Scientist: The target is a DUF4224 domain-containing protein from Neisseriaceae: MTNTFLTREETVQLTGRKQPKKQAETLRKNGIPFFTNAAGYPVVSRSVLEGKPQKHKPDKPRWQPAV

The starting nanobody, numbered sequentially along its chain, is: QVQLVESGGGSVQAGGSLRLSCAASGNIYGIIAIGWFRQAPGKEREGVAALGTITGSTYYADSVKGRFTVSLDNAKNTVYLQMNSLKPEDTALYYCAAAGISNYHRHPARYRYDYWGQGTQVTVSA

Predicted structure:
């Protein structure tokens, strides 16, 4: 079964960080869209890394400081 | 920092097969893609195939689709390029390269690659 979001281990591999605040900082710095769950952990869609366009979602860059 | 070592190059006749290996060592955290590139004498370096190391997604140049397959062995931190139905025009120096998170692009085929191996020669005779 293909997960819609990266697993915890995949997110550690992507960011090189285990702490959620540092993971989020790394994702933001590199322009990778993410959401934050109720526990404070960043959640990254697998499609963001696979390059599939989001047809029906708001622009992800509006949630990042860089344009 | 990651180091990349290619192996598996050699000489084969047209129609033959080779499997290239790209062994990654050092700090692999933050690596988001491994790509294979090639350069024939007098030609520009070109992308051949790539693999997203987090998601497993694969990408191929049109000239190699259906003949080449890229795969990853996570236990060995090794990416393979299986090359089948080889043609004389596949003759080149083949490099593996790695892209880190700082090179993220929404289209993985357009990643820039910062870490490069020394290359392994592939020669395909008619």
């Amino acid at each position: 079964m293909t997960n819609t979001f990266l697993t915890r281990e995949e997110t550690v591999q992507l960011t090189g960080r285990k702490q959620p605040k540092k993971q989020a900082e790394t994702l933001r710095k590199n322009g990778i869209p993410f959401f934050t769950n109720a526990a404070g952990y960043p959640v990254v869609s697998r499609s963001v890394l696979e390059g599939k366009p989001q047809k029906h979602k708001p622009d992800k860059p509006r949630w990042q400081p860089a344009v | 920092q990651v180091q990349l070592v290619e192996s598996g190059g050699g000489s084969v006749q047209a129609g033959g097969s080779l499997r290239l290996s790209c062994a990654a060592s050092g700090n692999i955290y933050g690596i988001i893609a491994i790509g294979w590139f090639r350069q024939a004498p007098g030609k520009e370096r070109e992308g051949v195939a790539a693999l997203g190391t987090i998601t497993g997604s694969t990408y191929y140049a049109d000239s190699v689709k259906g003949r080449f397959t890229v795969s990853l062995d996570n236990a060995k931190n090794t990416v393979y390029l299986q090359m089948n139905s080889l043609k004389p025009e596949d003759t080149a120096l083949y490099y593996c390269a790695a892209a880190g998170i700082s090179n993220y692009h929404r289209h993985p085929a357009r990643y820039r690659y910062d870490y490069w191996g020394q290359g392994t020669q592939v020669t395909v005779s008619a």

Colleague: All structures and outcomes here are computed, with binding judged by a predicted score rather than measured.

Scientist: What does Y29L do in the binder's CDR1, where tyrosine rests against target V12, Q13 and G16?

Colleague: It is inferior by the score. Leucine keeps only Q13, probably because it cannot cover as much surface as the ring.

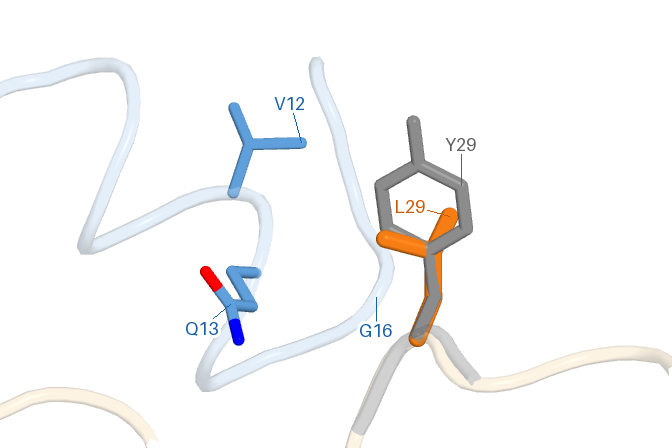
Y29L near target V12, Q13 and G16, with the old side chain gray, the new one orange and target residues blue. Each close-up shows one of several predicted models, with close polar atoms joined by dashes; a bond that most other predictions lack is treated as absent in the text.

Scientist: What about T55K, I101L and S102L together? In CDR2, T55 touches target R46, L49 and E50. In CDR3, I101 meets target L14, N30 and I32, while S102 grazes N30.

Colleague: The combination is predicted to be very harmful. No reliable binding arrangement emerges, and the blame cannot be assigned to one mutation.

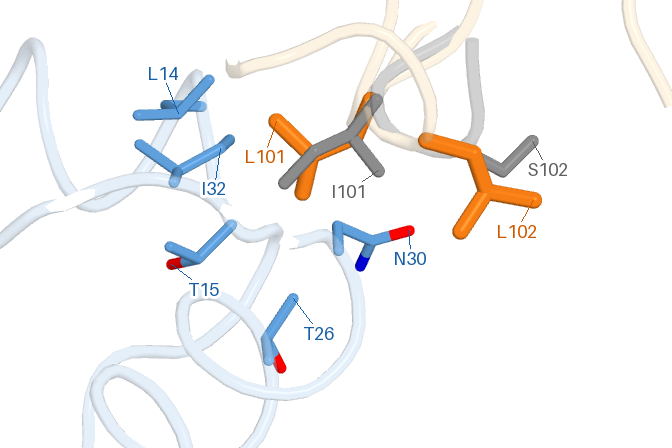
I101L and S102L overlaid on the parent's pose, near target L14, N30 and I32.

Scientist: And R106Y, replacing a CDR3 arginine that just brushes target G51?

Colleague: That is computed to be unfavorable. Tyrosine only skims target V48 and G51. Binder A109 gains target W63 while binder P108 loses G51, so the loop may settle less well.

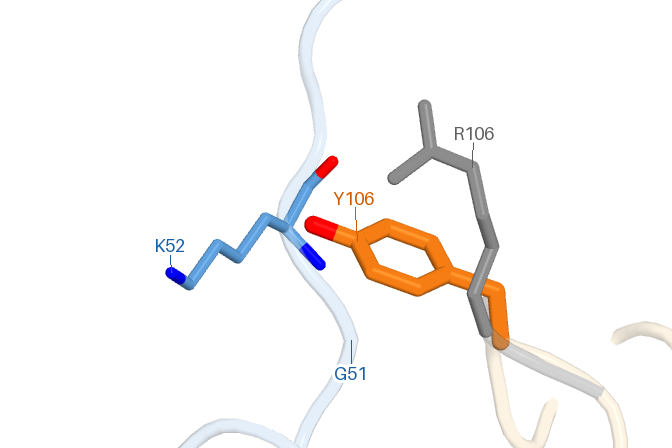
R106Y near target G51 and K52.

Scientist: In CDR1, G30 forms a hydrogen bond with target Q13, backbone to backbone. How does G30W fare?

Colleague: It is far inferior by the score, and the complex cannot be modelled with confidence. Such a close backbone approach may leave no room for tryptophan.

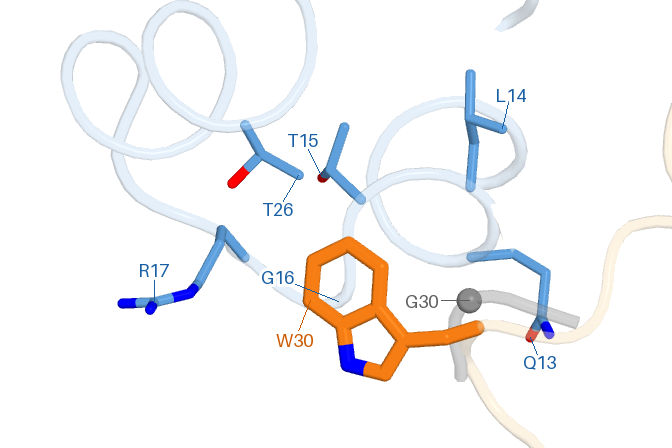
G30W overlaid on the parent's pose, near target Q13, L14 and G16.

Scientist: Suppose T55G removes the side chain lying against target R46, L49 and E50?

Colleague: The prediction is that it does great harm. Glycine hardly reaches R46 and E50, while binder Y104 loses target L49 and binder P108 loses E50. A side chain here seems to support the surrounding packing.

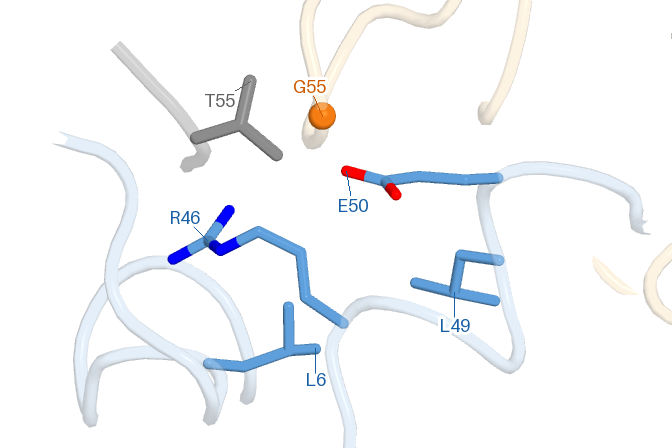
T55G near target R46, L49 and E50.

Scientist: The binder's own I32, in CDR1, makes slight contact with target L14. What happens with I32L?

Colleague: This variant is superior by the score and becomes the parent. Leucine lightly touches target L14 and L49, and binder Y104 gains target P33. Moving the side chain's branch may improve the fit beside those hydrophobic residues.

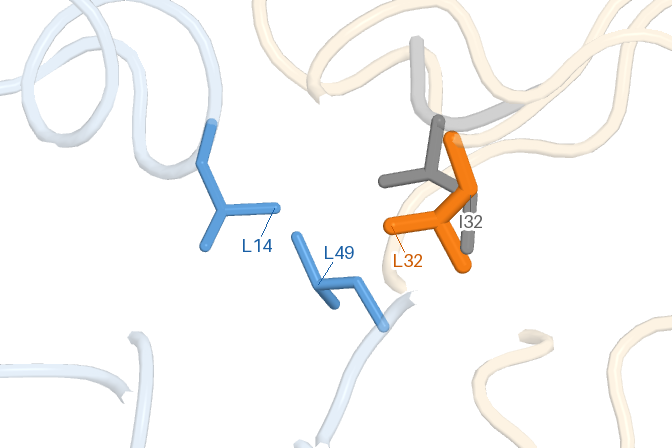
Binder I32L near target L14 and L49.

Scientist: What of D114F in CDR3, where aspartate scarcely touches target A66?

Colleague: It is computed to be strongly unfavorable. Phenylalanine packs against A66, and binder L32 against target L14. However, binder I28 loses its backbone hydrogen bond to target Q13, and binder Y104 and P108 lose target P33 and G51. The local gain apparently disturbs the wider interface.

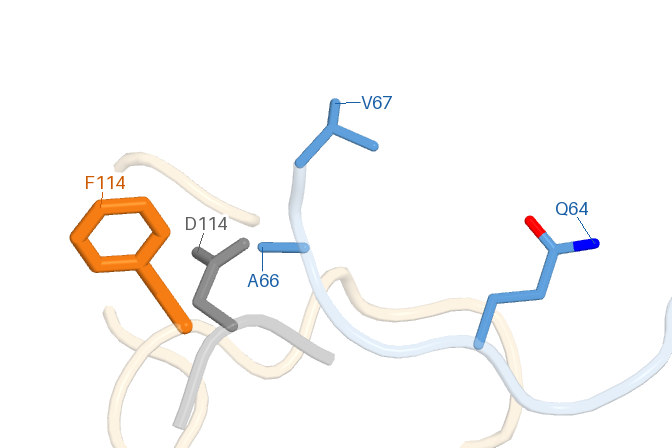
D114F near target Q64, A66 and V67.

Scientist: Consider Y29M, Y104H and Y115T together. Y29 covers target V12, Q13 and G16. In CDR3, Y104 lies against target G31, I32, P33, V48 and L49 and hydrogen-bonds to V48's backbone, while Y115 has no lasting contact.

Colleague: This set is far inferior by the score, with no dependable pose. Shrinking two contacting tyrosines could cost much of the packing, but the individual effects are unresolved.

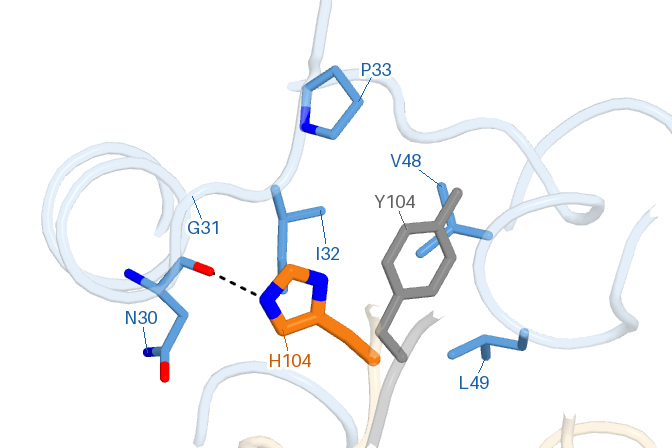
Y104H near target G31, I32, P33, V48 and L49.

Scientist: R110 in CDR3 sits near target R62, another positive charge. What does R110A do?

Colleague: It is predicted to be very harmful. Alanine makes no stable contact, and binder Y59 loses its hydrogen bond to target E50's backbone. Binder Y104 loses target L49 and trades its backbone partner V48 for G31. A long side chain at 110 may support the loop, outweighing any repulsion.

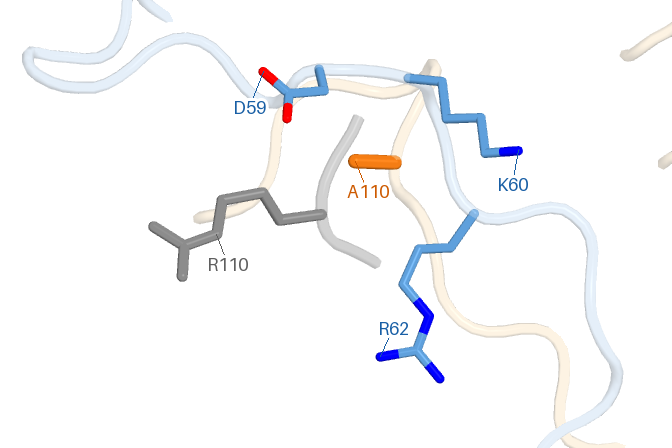
R110A near target D59, K60 and R62.

Scientist: And I54L in CDR2, where isoleucine nestles among target L6, E10, Q13, L14 and L49?

Colleague: That is computed to be highly unfavorable, and the model finds no convincing placement. The two residues are isomers, so this site probably demands isoleucine's shape as well as its hydrophobicity.

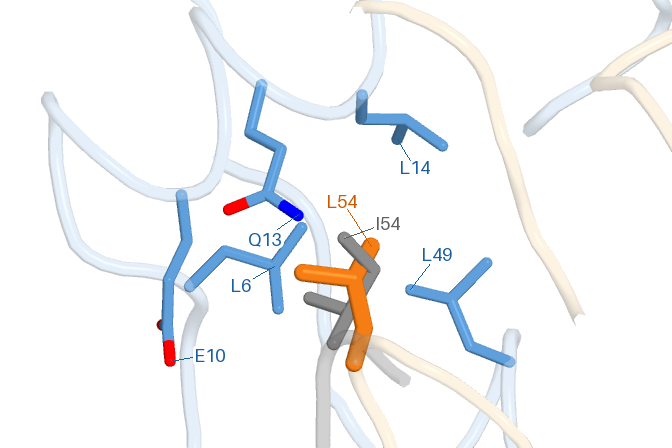
I54L near target L6, E10, Q13, L14 and L49.

Scientist: Y113 in CDR3 only grazes target Q64 and P65. How does Y113K compare?

Colleague: By the score it is far inferior, and its pose is uncertain. Such light contacts don't explain that, though the ring might brace the binder's loop.

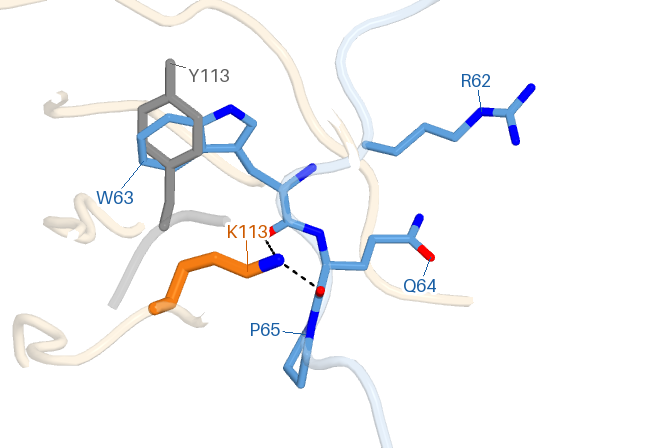
Y113K near target R62, W63, Q64 and P65.

Scientist: What about T55I, Y104W and R110K together? In this parent, T55 touches target L49 and E50, and R110 is near target R62. Y104 covers target G31, I32, P33, V48 and L49, hydrogen-bonding to V48's backbone.

Colleague: The trio is predicted to be helpful and is carried forward. I55 adds target R46, while W104 loses L49 but keeps the other contacts and the hydrogen bond. K110 has no persistent target contact. Fuller packing at 55 or less repulsion at 110 could contribute, but this variant doesn't separate the mutations.

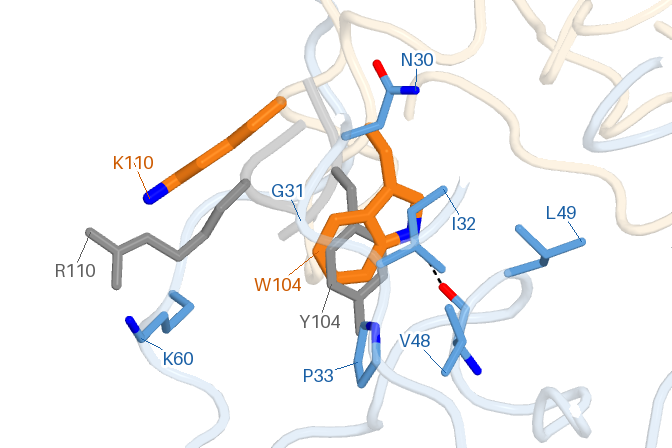
Y104W and R110K with target G31, I32, P33, V48, L49 and K60.

Scientist: Then what does the reversal W104Y do, with tryptophan on target G31, I32, P33 and V48 and bonded to V48's backbone?

Colleague: It is predicted to be harmless, scoring about the same, so the parent keeps W104. Tyrosine regains L49 and retains the hydrogen bond. Both offer a broad ring and a donor, suggesting that the previous gain came from T55I, R110K or both.

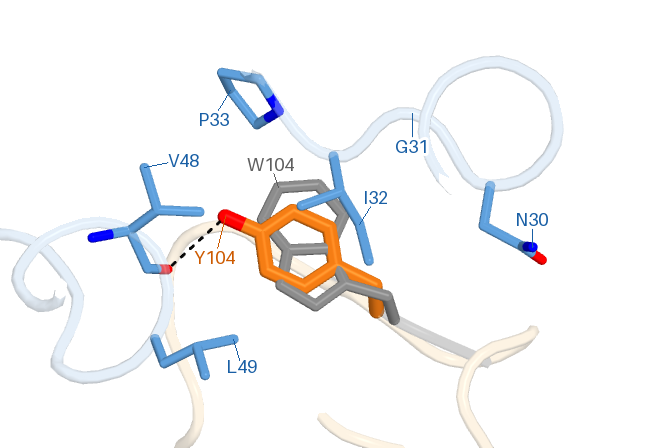
W104Y near target G31, I32, P33, V48 and L49.

Scientist: How does Y29L fare in this parent, where tyrosine still covers target V12, Q13 and G16?

Colleague: Here it is computed to be strongly unfavorable. Leucine keeps V12 and G16 but loses Q13, the binder shifts, and its P108 leaves target E50. In both backgrounds, leucine seems too small to span the patch.

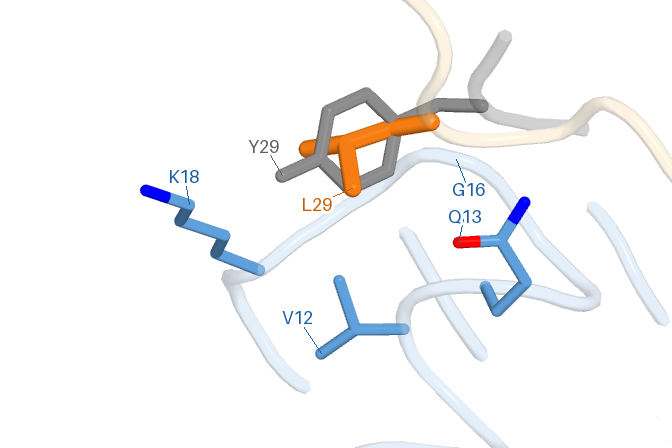
Y29L near target V12, Q13, G16 and K18.

Scientist: Y111 in CDR3 lightly touches target L49. What if Y111F removes its hydroxyl?

Colleague: The variant is far inferior by the score. Phenylalanine brushes target P65 and A66 instead. The hydroxyl may help position the ring, although these faint contacts don't account for so large an effect.

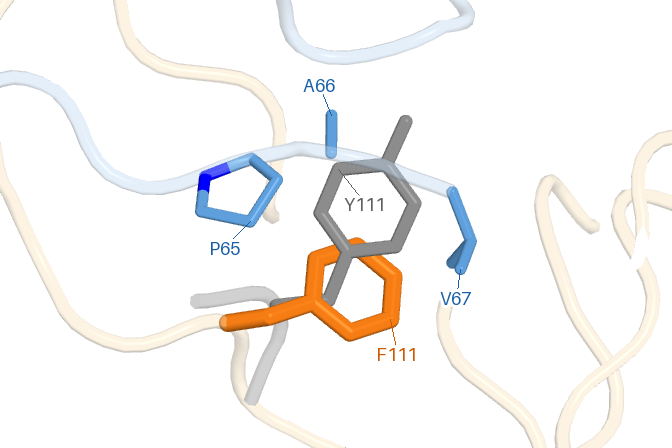
Y111F near target P65, A66 and V67.

Scientist: And Y111K, replacing that same tyrosine at the edge of target L49?

Colleague: It is predicted to be very harmful. Lysine finds no steady partner, and the binder moves. Its W104 hydrogen-bonds to target N30's backbone instead of V48's, and its P108 loses target E50 and G51. Tyrosine may therefore help organize CDR3.

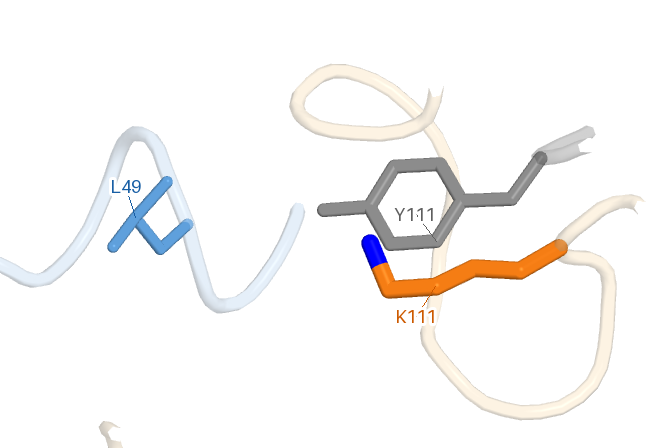
Y111K near target L49.

Scientist: T53 in CDR2 has no consistent target contact. What comes of T53P?

Colleague: It is computed to be favorable, giving a new parent. Proline only just reaches target Q13. Its ring restricts the backbone, which might hold neighboring binder I54 and I55 in a useful position.

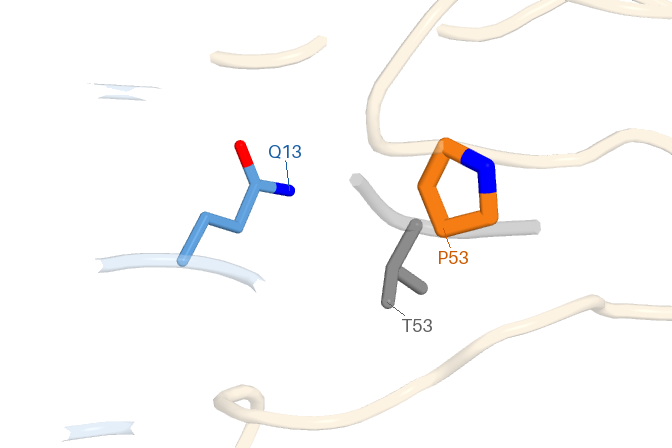
T53P near target Q13.

Scientist: Y111 now brushes target V48 and L49. What does Y111R do?

Colleague: By the score, it is far inferior. Arginine hydrogen-bonds to the backbones of both residues, but that apparently cannot replace tyrosine. Given the phenylalanine and lysine results, both ring and hydroxyl probably matter.

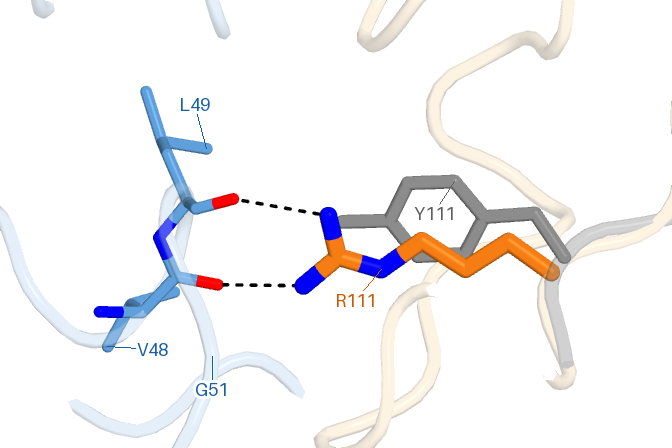
Y111R near target V48, L49 and G51.

Scientist: What about G30A, I54M and S102F together? G30 shares a backbone hydrogen bond with target Q13, I54 meets target E10, Q13, L14 and L49, and S102 grazes target N30.

Colleague: They are predicted to be severely harmful, leaving no trustworthy pose. Crowding at 30 or a poor fit at 54 would agree with earlier variants, but no mutation is isolated here.

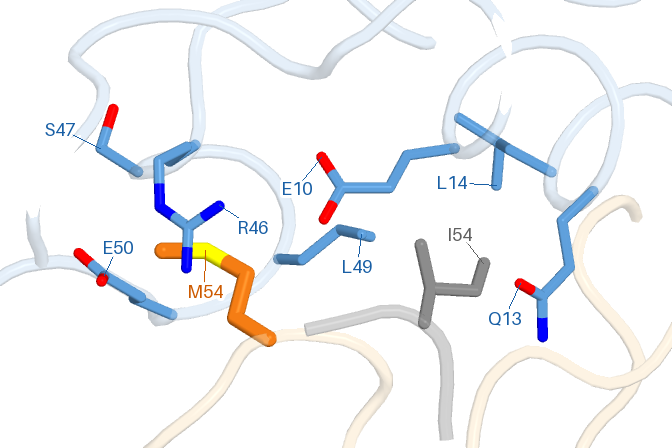
I54M overlaid on the parent's pose, near target E10, Q13, L14 and L49.

Scientist: Which design is best overall?

Colleague: The one carrying I32L, T53P, T55I, Y104W and R110K. It is far superior to the start by the score, and its interface is confidently predicted.

Its sequence is: QVQLVESGGGSVQAGGSLRLSCAASGNIYGILAIGWFRQAPGKEREGVAALGPIIGSTYYADSVKGRFTVSLDNAKNTVYLQMNSLKPEDTALYYCAAAGISNWHRHPAKYRYDYWGQGTQVTVSA

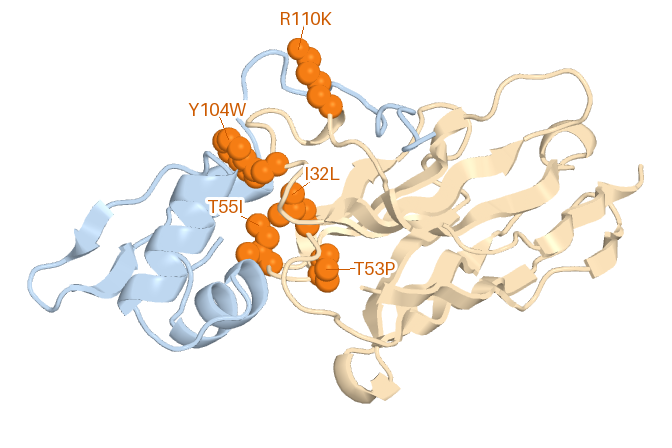
The final complex, with the target pale blue, the binder pale orange and side chains that differ from the start as orange spheres.

Scientist: So what does this target want from a binder?

Colleague: The predictions favor closely fitted hydrophobic and aromatic side chains, supported by hydrogen bonds to the target's backbone. In CDR1, that means tyrosine at 29 across target V12, Q13 and G16, and glycine at 30 against Q13's backbone. In CDR2, they favor isoleucine at 54 among target E10, Q13, L14 and L49. Position 55 needs a side chain against target R46, L49 and E50, with isoleucine serving in the best design.

In CDR3, position 104 suits tryptophan or tyrosine, covering target G31, I32, P33 and V48 and bonding to V48's backbone. Binder I101 meets target L14, N30 and I32, and binder P108 meets target E50 and G51. Toward the target's tail, framework F37 rests on target W63, and binder Y113 pairs its backbone with that of target A66.

Residues with little contact matter too: the predictions favor L32, P53, Y111, Y113 and a long basic residue at 110 in the binder. They argue against bulk at 30, leucine at 29 or 54, stripping down 55 or 110, and aromatic replacements for R106 or D114, whose new contacts come with losses elsewhere.